The target is a transglycosylase SLT domain-containing protein from Streptomyces.

Target sequence: MRRRIRAVFIEAPDRAVAIADCQSFLDPPHILPNINGTRNWGLFQISDARLKELGGTPGKALDPEWNIHAAKRLWSRDRDFGDWPHCDRAFRGSPSPSPSP

Starting antibody Fv, numbered sequentially along each chain: VH: DVQLQESGPSLVKPSQTLSLTCSVTGDVDEDFLSSWIRKFPGNRLEYMGYVLGDGYTYYNPSLKSRISITRDTSKNQYYLDLNSVTTEDTATYYCANNFFDYWGQGTLVTVSA VL: DIVLTQSPATLSVTPGNSVSLSCRASQSVYIYLHWYQQKSHESPRLLIKFASILESGIPSRFSGSGSGTDFTLSINSVETEDFGMYFCQQVYRSPTTFGGGTKLEIK

Here is the predicted structure of the unmutated complex.
């Protein structure tokens, strides 16, 4: 799994692997429920809202290739990991992968 | 609201396949996720896996390759197959939705010669 | 897998008294912990979601607290209908796992 993520995130391969590991433990079928009744899906924990924006489905989000490329599209907008604030902050010392309101 | 109901045989012989059906009624959308959970004698609960509306499956690694979860969306039915059962697979089997706020009544399956 | 350890295994209480049930996780699950009640011959019933949020239709005498590794279910003024099994579940890491349960019984 690490190699597949690195191949897509050539600009920040180690950080992308660390984000995915923090978000899902590198586990493609991982689904995290949110307090507001929404869900986060797969390796990078793509939210229901982001799935709709990207034209995805829950099943696509649990496919590793689709999820990694979806995460790359989100990353590319600001060229940072701002869509994953808790795990991005954890790369600097405090892991807390909670859903963002 | 959603209602779930498990059905299938109550007795299965060792080495056979345990096959159960979860029938779902009520307001079910296309993104409905059906989960299977079992409760062993002694009150230990084990999550078995799920199937999504599009056919994507997850299986607990503890069940290795013995488990298969499938669905028929035209009937709103979800199926559990557990292969090569032993007496250790004796449990009450439940189906539930994604958020575990709706559960079936449970069905006891005994594995015995 | 994340192991959830519930204590005590059995808790005897006189109706009208208050109790607290413990659930400890082998690693942090943050707030991703749910509580269930299961009476004899019934399916599990969701009581508390996300450590502290009361499920719709559950009496307000039930409350949950904690985060990380230590969680508590509290029942203020236990009623006769509250006797049964109580389970915690973590939904933070796959596979989702359950605690071994606490049996709440009449003293």
């Amino acid at each position: 799994m690490r190699r597949r993520i690195r191949a897509v995130f050539i600009e920040a391969p180690d950080r992308a692997v660390a984000i995915a590991d923090c978000q899902s433990f590198l586990d493609p079928p991982h689904i995290l429920p949110n307090i507001n009744g929404t869900r986060n899906w797969g390796l990078f924990q793509i939210s229901d809202a982001r799935l709709k924006e990207l034209g995805g489905t829950p099943g696509k989000a649990l496919d590793p290739e689709w999820n990694i490329h979806a995460a790359k599209r989100l990353w590319s907008r600001d060229r940072d990991f701002g869509d994953w604030p808790h795990c991005d902050r954890a790369f600097r010392g405090s892991p807390s992968p909670s859903p963002s309101p | 609201d959603v209602q779930l109901q498990e059905s299938g045989p109550s007795l299965v012989k060792p080495s056979q396949t345990l096959s159960l059906t979860c029938s779902v009624t009520g307001d079910v959308d296309e993104d409905f996720l059906s989960s299977w959970i079992r409760k062993f004698p002694g009150n230990r609960l084990e999550y078995m896996g799920y199937v999504l509306g599009d056919g994507y499956t997850y299986y607990n690694p503890s069940l290795k390759s013995r488990i298969s979860i499938t669905r028929d969306t035209s009937k709103n039915q979800y199926y559990l197959d557990l292969n090569s059962v032993t007496t250790e697979d004796t449990a009450t089997y439940y189906c539930a939705n994604n958020f575990f706020d709706y559960w079936g009544q449970g069905t006891l399956v005994t594995v015995s010669a | 897998d994340i192991v959830l350890t519930q204590s005590p295994a059995t808790l005897s209480v006189t109706p009208g008294n208050s109790v607290s049930l413990s659930c400890r996780a082998s690693q942090s699950v943050y707030i991703y912990l749910h509580w269930y009640q299961q009476k004899s011959h019934e399916s599990p019933r969701l009581l508390i979601k996300f450590a502290s949020i009361l499920e719709s239709g559950i009496p307000s005498r039930f409350s949950g607290s904690g985060s990380g590794t230590d969680f508590t279910l509290s029942i203020n003024s236990v009623e006769t209908e509250d006797f049964g099994m109580y389970f915690c579940q973590q939904v933070y890491r796959s596979p989702t796992t359950f605690g071994g349960g606490t049996k709440l019984e009449i003293k």

None of these antibodies has been made or tested, so all structures and binding effects are predictions.

## Mutant 1

The swaps are heavy-chain p.Asp31Ser + p.Asp54Ser. Asp31 rests against target Pro58, and Asp54 hydrogen-bonds to the backbone of target Gly59. The mutant scores below the starting antibody, which remains the working design. No reliable binding pose emerges. Serine may be too short to preserve these contacts, but neither swap can be singled out.

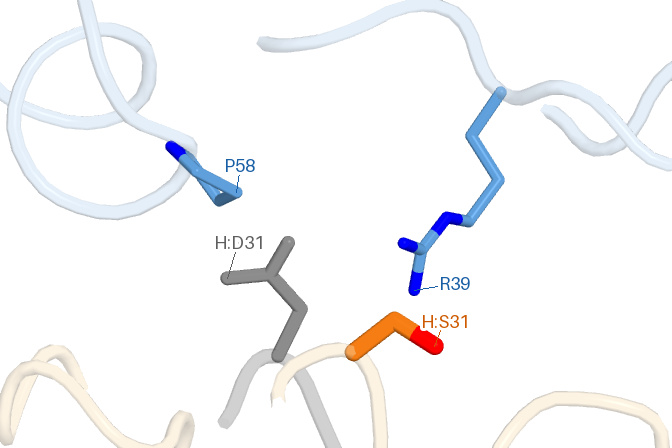
Heavy-chain p.Asp31Ser laid onto the earlier pose, with the old side chain gray, the new one orange, and target Arg39 and Pro58 blue. Dashes in these pictures mark polar contacts in a single prediction; some don't hold up in repeat predictions, and the text doesn't count them.

## Mutant 2

Light-chain p.Phe50Trp enlarges a ring that lies against target Pro33, Asn34 and Ile35. The swap is predicted to diminish binding greatly, and the antibody's placement becomes uncertain. The bulkier indole probably does not fit a surface that accommodates phenylalanine.

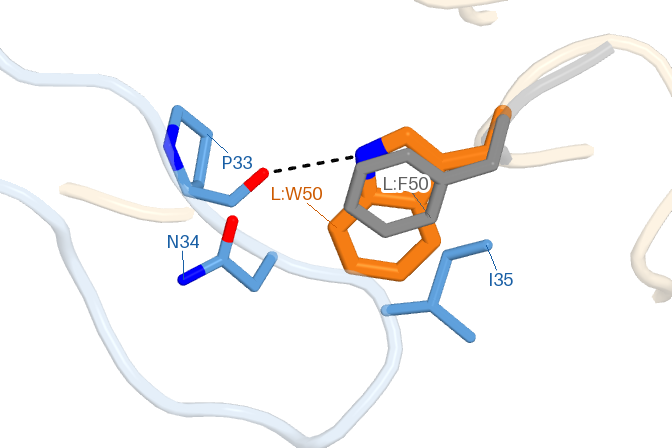
Light-chain p.Phe50Trp beside target Pro33, Asn34 and Ile35.

## Mutant 3

Light-chain p.Tyr92Phe removes the hydroxyl from a residue that contacts target Phe25 and hydrogen-bonds through its own backbone to target His30. The modelled interaction is essentially unchanged, and the swap is not kept. Both contacts survive, suggesting that the hydroxyl adds little.

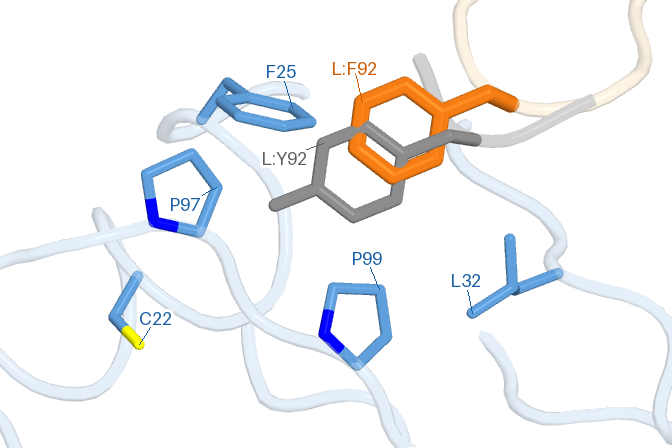
Light-chain p.Tyr92Phe with nearby target residues, including Phe25 and Leu32.

## Mutant 4

This mutant combines heavy-chain p.Tyr50Arg + light-chain p.Tyr92Ile. Tyr50 touches target Ile31 and Leu62 and hydrogen-bonds to the target's Pro29 backbone, while Tyr92 meets target Phe25 and His30. The modelled interface deteriorates sharply, leaving no dependable pose. A charge beside hydrophobic residues could be responsible, as could the loss of either ring.

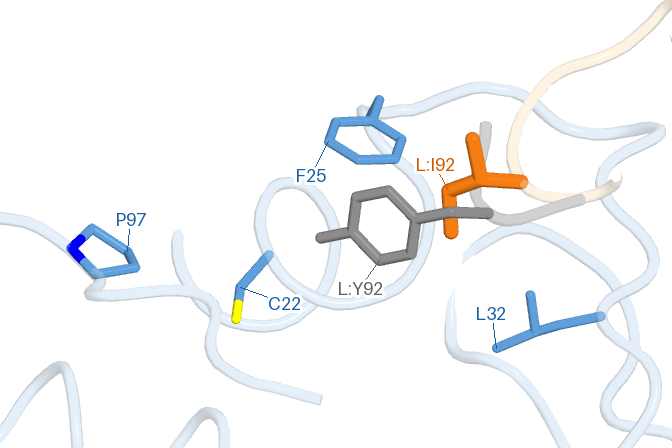
Light-chain p.Tyr92Ile near target Cys22, Phe25, Leu32 and Pro97.

## Mutant 5

Heavy-chain p.Tyr50Phe retains the ring against target Ile31 and Leu62 but removes the hydroxyl that bonds to the target's Pro29 backbone. The modelled interface improves, and this becomes the working design.

Phe50 keeps both hydrophobic contacts without the hydrogen bond. Burying a hydroxyl means stripping away its water, and here the bond may not have repaid that cost.

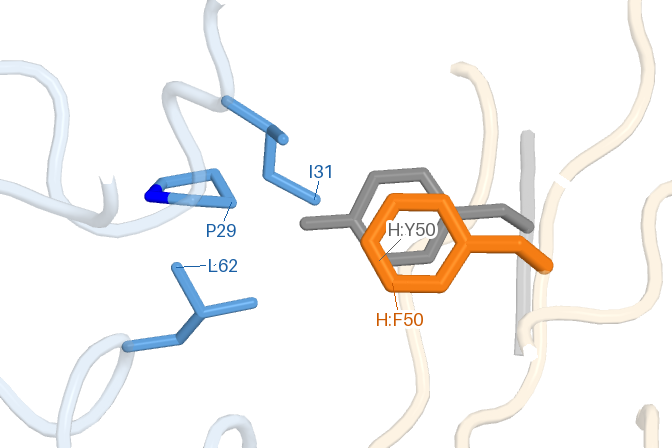
Heavy-chain p.Tyr50Phe beside target Pro29, Ile31 and Leu62.

## Mutant 6

Light-chain p.Tyr92Glu + p.Arg93Ser replaces neighbours that both lean on target Phe25, with Tyr92 also making its backbone bond to target His30. The mutant is expected to be a much weaker binder, and its pose is unresolved. A carboxylate and a small polar group probably cover a phenyl ring poorly, though their separate effects are unknown.

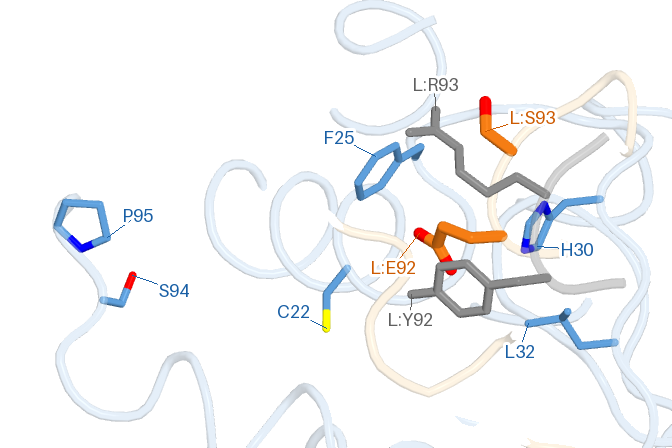
Light-chain p.Tyr92Glu + p.Arg93Ser with target residues including Phe25, His30 and Leu32.

## Mutant 7

Heavy-chain p.Phe99Glu puts an acid in place of a ring touching target Pro33, Gly37 and Arg39. It scores about level with the working design and is not adopted. Glu99 only grazes Gly37 and Arg39, and heavy-chain Asp31 loses the salt bridge it makes to Arg39 in the working design. The contacts do not explain why these losses cost so little.

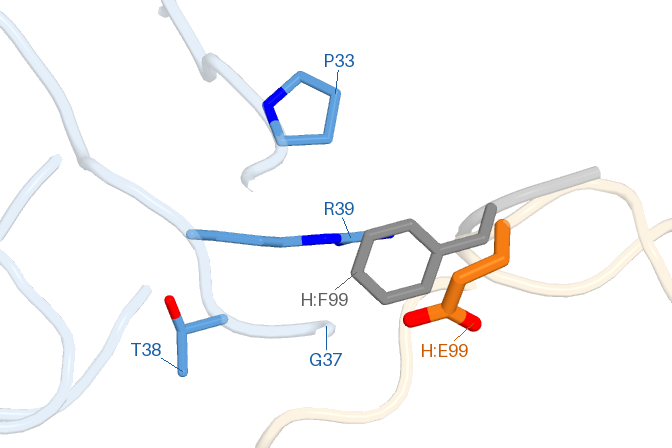
Heavy-chain p.Phe99Glu near target Pro33, Gly37, Thr38 and Arg39.

## Mutant 8

Heavy-chain p.Phe50Ile + p.Phe99Asp replaces the ring on target Ile31 and Leu62 and the ring on target Pro33, Gly37 and Arg39. The modelled interaction gets weaker.

Asp99 forms a salt bridge with Arg39, but Ile50 has no lasting contact, and heavy-chain Asp31 lets go of target Arg39 and Pro58. These losses apparently outweigh both the bridge and new contacts from light-chain Tyr30 and Tyr92 to target Pro97 and Leu32, respectively.

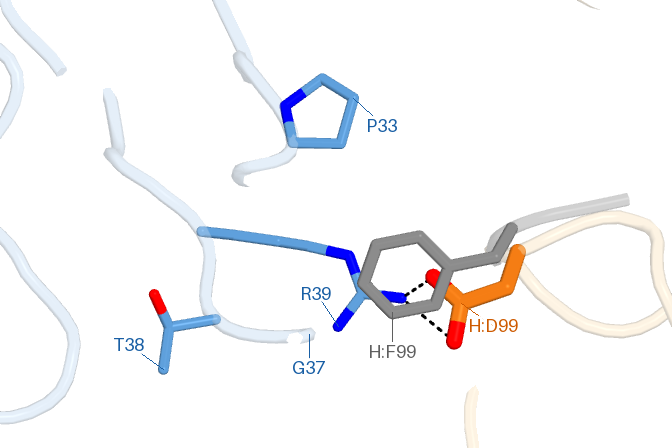
Heavy-chain p.Phe99Asp near target Pro33, Gly37, Thr38 and Arg39.

## Mutant 9

Heavy-chain p.Asn98Asp + light-chain p.Tyr30Leu alters marginal contacts: Asn98 brushes target Arg39, and Tyr30 brushes target Pro95. The pair is predicted to boost binding and joins the working design.

Asp98 now sits against Arg39 in a salt bridge, while heavy-chain Asp31 gives up its bonds to that arginine. Leu30 makes no persistent contact. The new charge pairing is the likelier cause, although neither swap is tried alone.

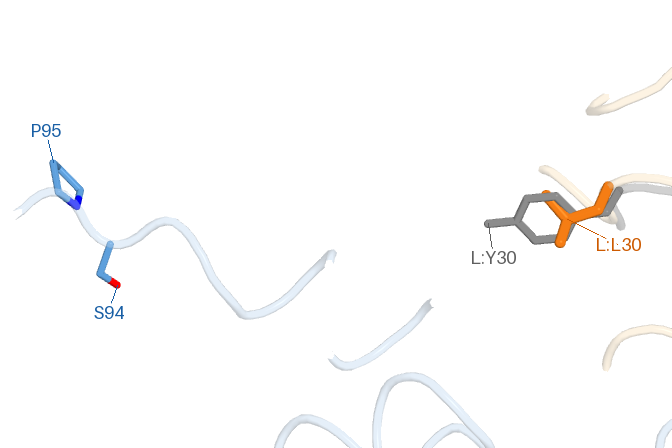
Light-chain p.Tyr30Leu beside target Ser94 and Pro95.

## Mutant 10

The swaps are heavy-chain p.Asp54Ser + light-chain p.Ser94Asn. Asp54 currently hydrogen-bonds to target Thr57 and the Gly59 backbone, while Ser94 skims target Asp27, Pro29 and His30. The mutant scores above the working design and replaces it.

Asn94 hydrogen-bonds to Asp27 and the Pro29 backbone, whereas Ser54 hardly reaches Gly59. Heavy-chain Tyr56 also loses touch with Gly59, and light-chain Tyr92 loses its bond to His30. The longer reach of the amide plausibly outweighs these losses, but the pairing prevents firm credit.

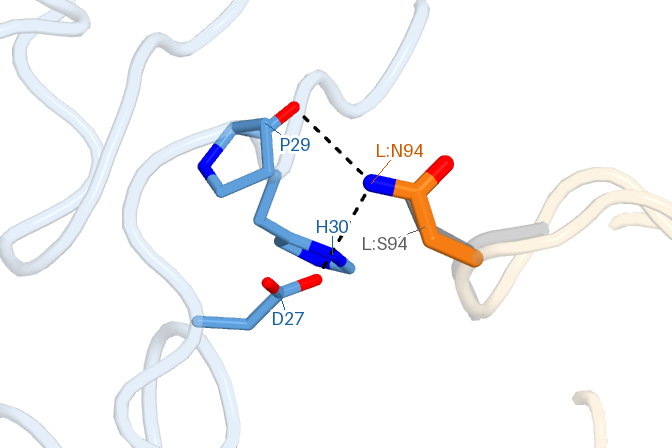
Light-chain p.Ser94Asn beside target Asp27, Pro29 and His30.

## Mutant 11

Heavy-chain p.Leu52Lys + p.Tyr58Arg introduces positive charges where Leu52 meets target Trp41 and Pro58, and Tyr58 covers target Pro29. The modelled interaction gets far weaker, with no trustworthy pose. These largely nonpolar surfaces probably offer charged groups little in return for shedding water.

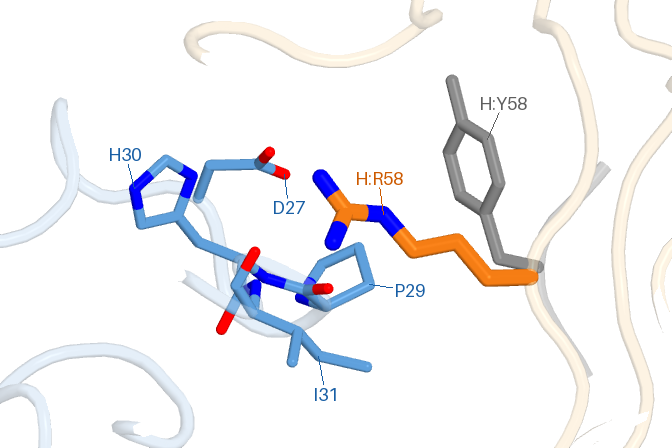
Heavy-chain p.Tyr58Arg laid onto the earlier pose, with target Asp27, Pro29, His30 and Ile31.

## Mutant 12

Heavy-chain p.Phe50Leu + light-chain p.Arg93Tyr changes the ring on target Ile31 and Leu62 and the arginine alongside target Phe25. The result scores far below the working design. Tyr93 still meets Phe25 and light-chain Tyr92 gains contact with target Leu32, but Leu50 merely brushes Ile31. Lost packing at position 50 is the more visible suspect, although Tyr93 may contribute.

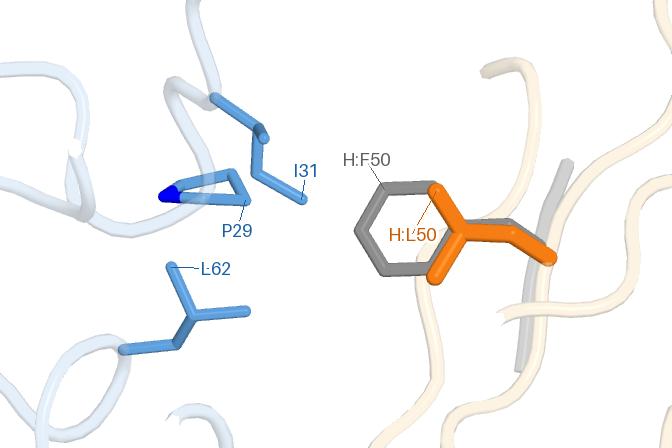
Heavy-chain p.Phe50Leu beside target Pro29, Ile31 and Leu62.

## Mutant 13

Light-chain p.Tyr32Phe + p.Arg93Ser trims residues that touch target Leu32 and Phe25, respectively. This mutant is expected to be a weaker binder. Phe32 holds on to Leu32, while Ser93 only skims Phe25 and target His30. Arginine's long side chain may supply useful packing, though a role for the Tyr32 hydroxyl cannot be excluded.

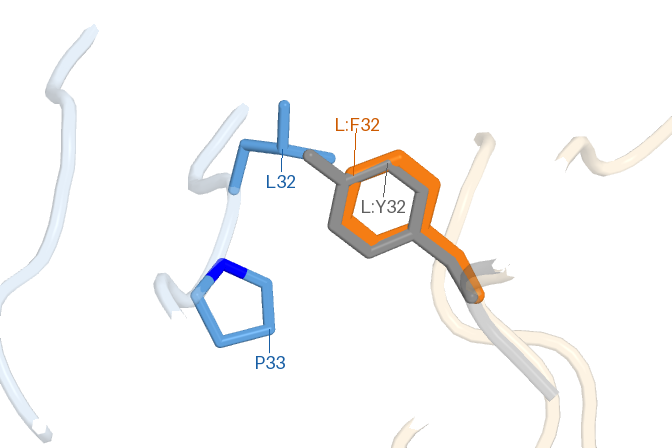
Light-chain p.Tyr32Phe beside target Leu32 and Pro33.

## Mutant 14

Heavy-chain p.Phe50Val + light-chain p.Val91Ile shrinks the side chain on target Ile31 and Leu62 and lengthens one on target Pro33. The modelled interface deteriorates.

Ile91 stays on Pro33, but Val50 has no stable partner. Heavy-chain Leu52 shifts from target Trp41 to Leu62, heavy-chain Leu33 picks up Trp41, and light-chain Tyr92 regains its bond to target His30. This rearrangement may fail to make up for the missing ring, though Ile91 could share the blame.

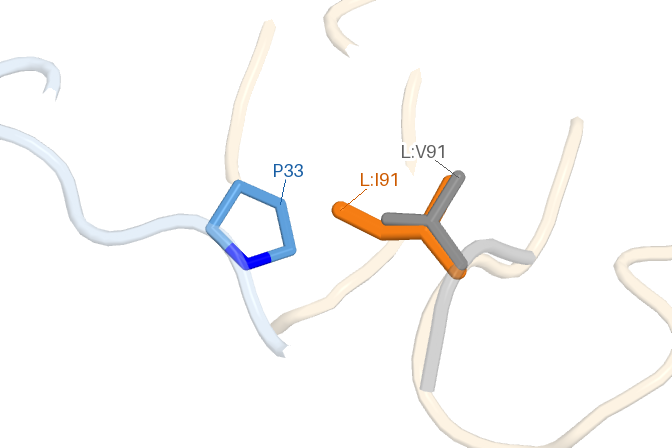
Light-chain p.Val91Ile beside target Pro33.

## Mutant 15

Light-chain p.Tyr92Phe recurs, now in a design where Tyr92 contacts target Phe25 without bonding to target His30. Predicted binding holds steady, and tyrosine stays. Phe92 preserves the ring contact, again suggesting that the hydroxyl is dispensable.

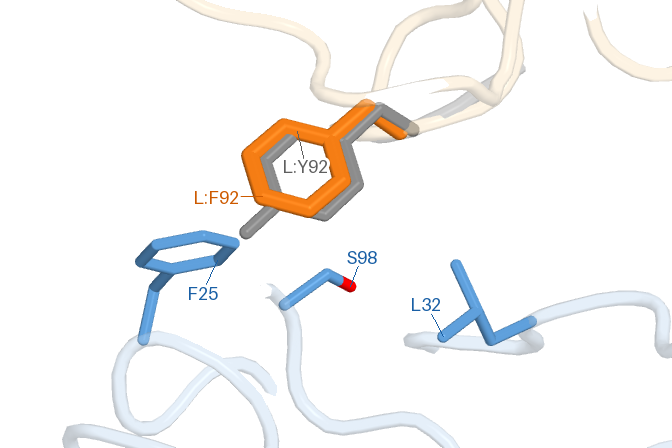
Light-chain p.Tyr92Phe near target Phe25, Leu32 and Ser98.

## Mutant 16

Heavy-chain p.Phe99Gly removes the whole side chain lying against target Pro33, Gly37 and Arg39. The mutant scores on a par with the working design, which is retained. Gly99 makes no consistent contact, so the ring seems to contribute less than its place in the interface suggests.

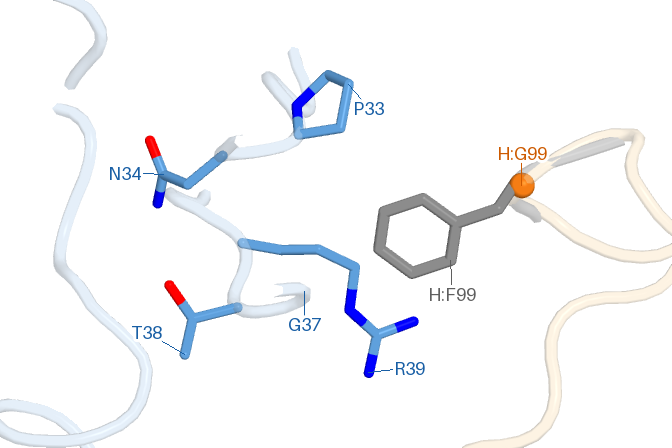
Heavy-chain p.Phe99Gly with target residues including Pro33, Gly37 and Arg39.

## Mutant 17

Heavy-chain p.Phe99Gly + light-chain p.Tyr92Ala removes that same ring together with the one on target Phe25. The pair is predicted to diminish binding severely. Gly99 again lacks a partner, and Ala92 scarcely reaches target Phe25 and His30. Because p.Phe99Gly alone is neutral in the same design, the loss most likely comes from p.Tyr92Ala, perhaps amplified by the combination.

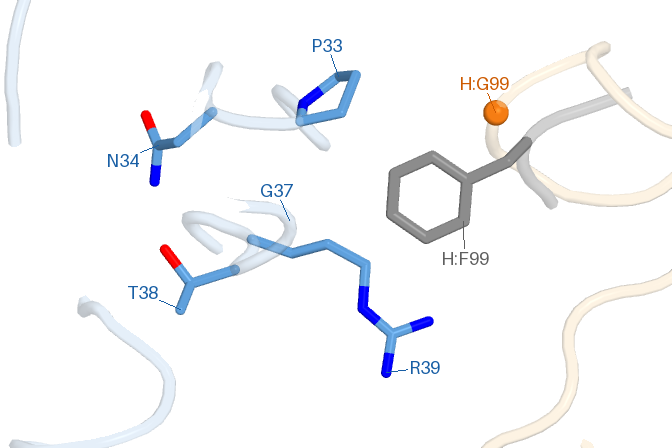
Heavy-chain p.Phe99Gly near target Pro33, Asn34, Gly37, Thr38 and Arg39.

## Mutant 18

Light-chain p.Tyr32Thr puts a short, branched side chain in place of the ring against target Leu32. The modelled interaction gets weaker. Thr32 makes only glancing contact with Leu32, probably because it lacks the reach of the ring.

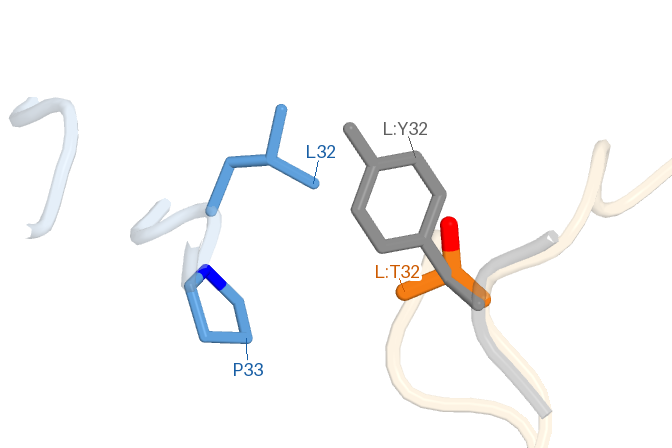
Light-chain p.Tyr32Thr beside target Leu32 and Pro33.

## The resulting design

The best design is mutant 10, which carries heavy-chain p.Tyr50Phe + p.Asp54Ser + p.Asn98Asp and light-chain p.Tyr30Leu + p.Ser94Asn. It scores far above the starting antibody, and its interface is modelled with confidence.

Final sequence: VH: DVQLQESGPSLVKPSQTLSLTCSVTGDVDEDFLSSWIRKFPGNRLEYMGFVLGSGYTYYNPSLKSRISITRDTSKNQYYLDLNSVTTEDTATYYCANDFFDYWGQGTLVTVSA VL: DIVLTQSPATLSVTPGNSVSLSCRASQSVLIYLHWYQQKSHESPRLLIKFASILESGIPSRFSGSGSGTDFTLSINSVETEDFGMYFCQQVYRNPTTFGGGTKLEIK

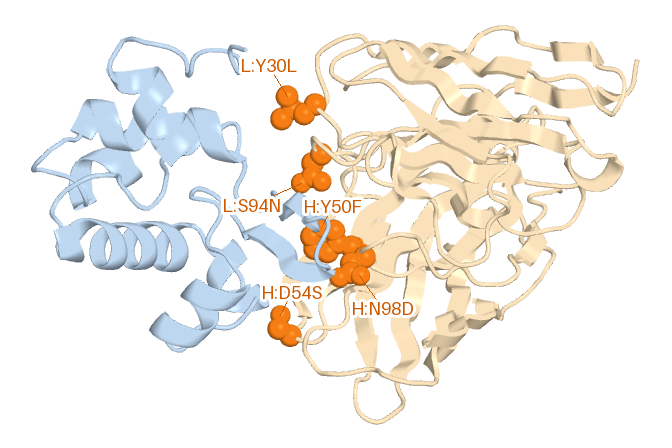
The whole final complex, with the target pale blue, the binder pale orange and the side chains that differ from the start as orange spheres.

## What this target wants

The predictions favor aromatic rings against the target's hydrophobic residues: heavy-chain Phe50 on Ile31 and Leu62, light-chain Phe50 along Pro33 to Ile35, light-chain Tyr32 on Leu32, and tyrosine or phenylalanine at light-chain 92 on Phe25.

On the evidence of paired swaps, they also favor an acid at heavy-chain 98 facing target Arg39, an amide at light-chain 94 reaching target Asp27 and Pro29, and keeping heavy-chain Leu52 and Tyr58 and light-chain Arg93. Heavy-chain 99 is permissive, accepting glutamate or glycine with little predicted change.

The modelled results argue against tryptophan at light-chain 50, aliphatic replacements at heavy-chain 50, small side chains at light-chain 32 or 92, and new charges facing the target's Phe25, Pro29, Ile31 or Trp41.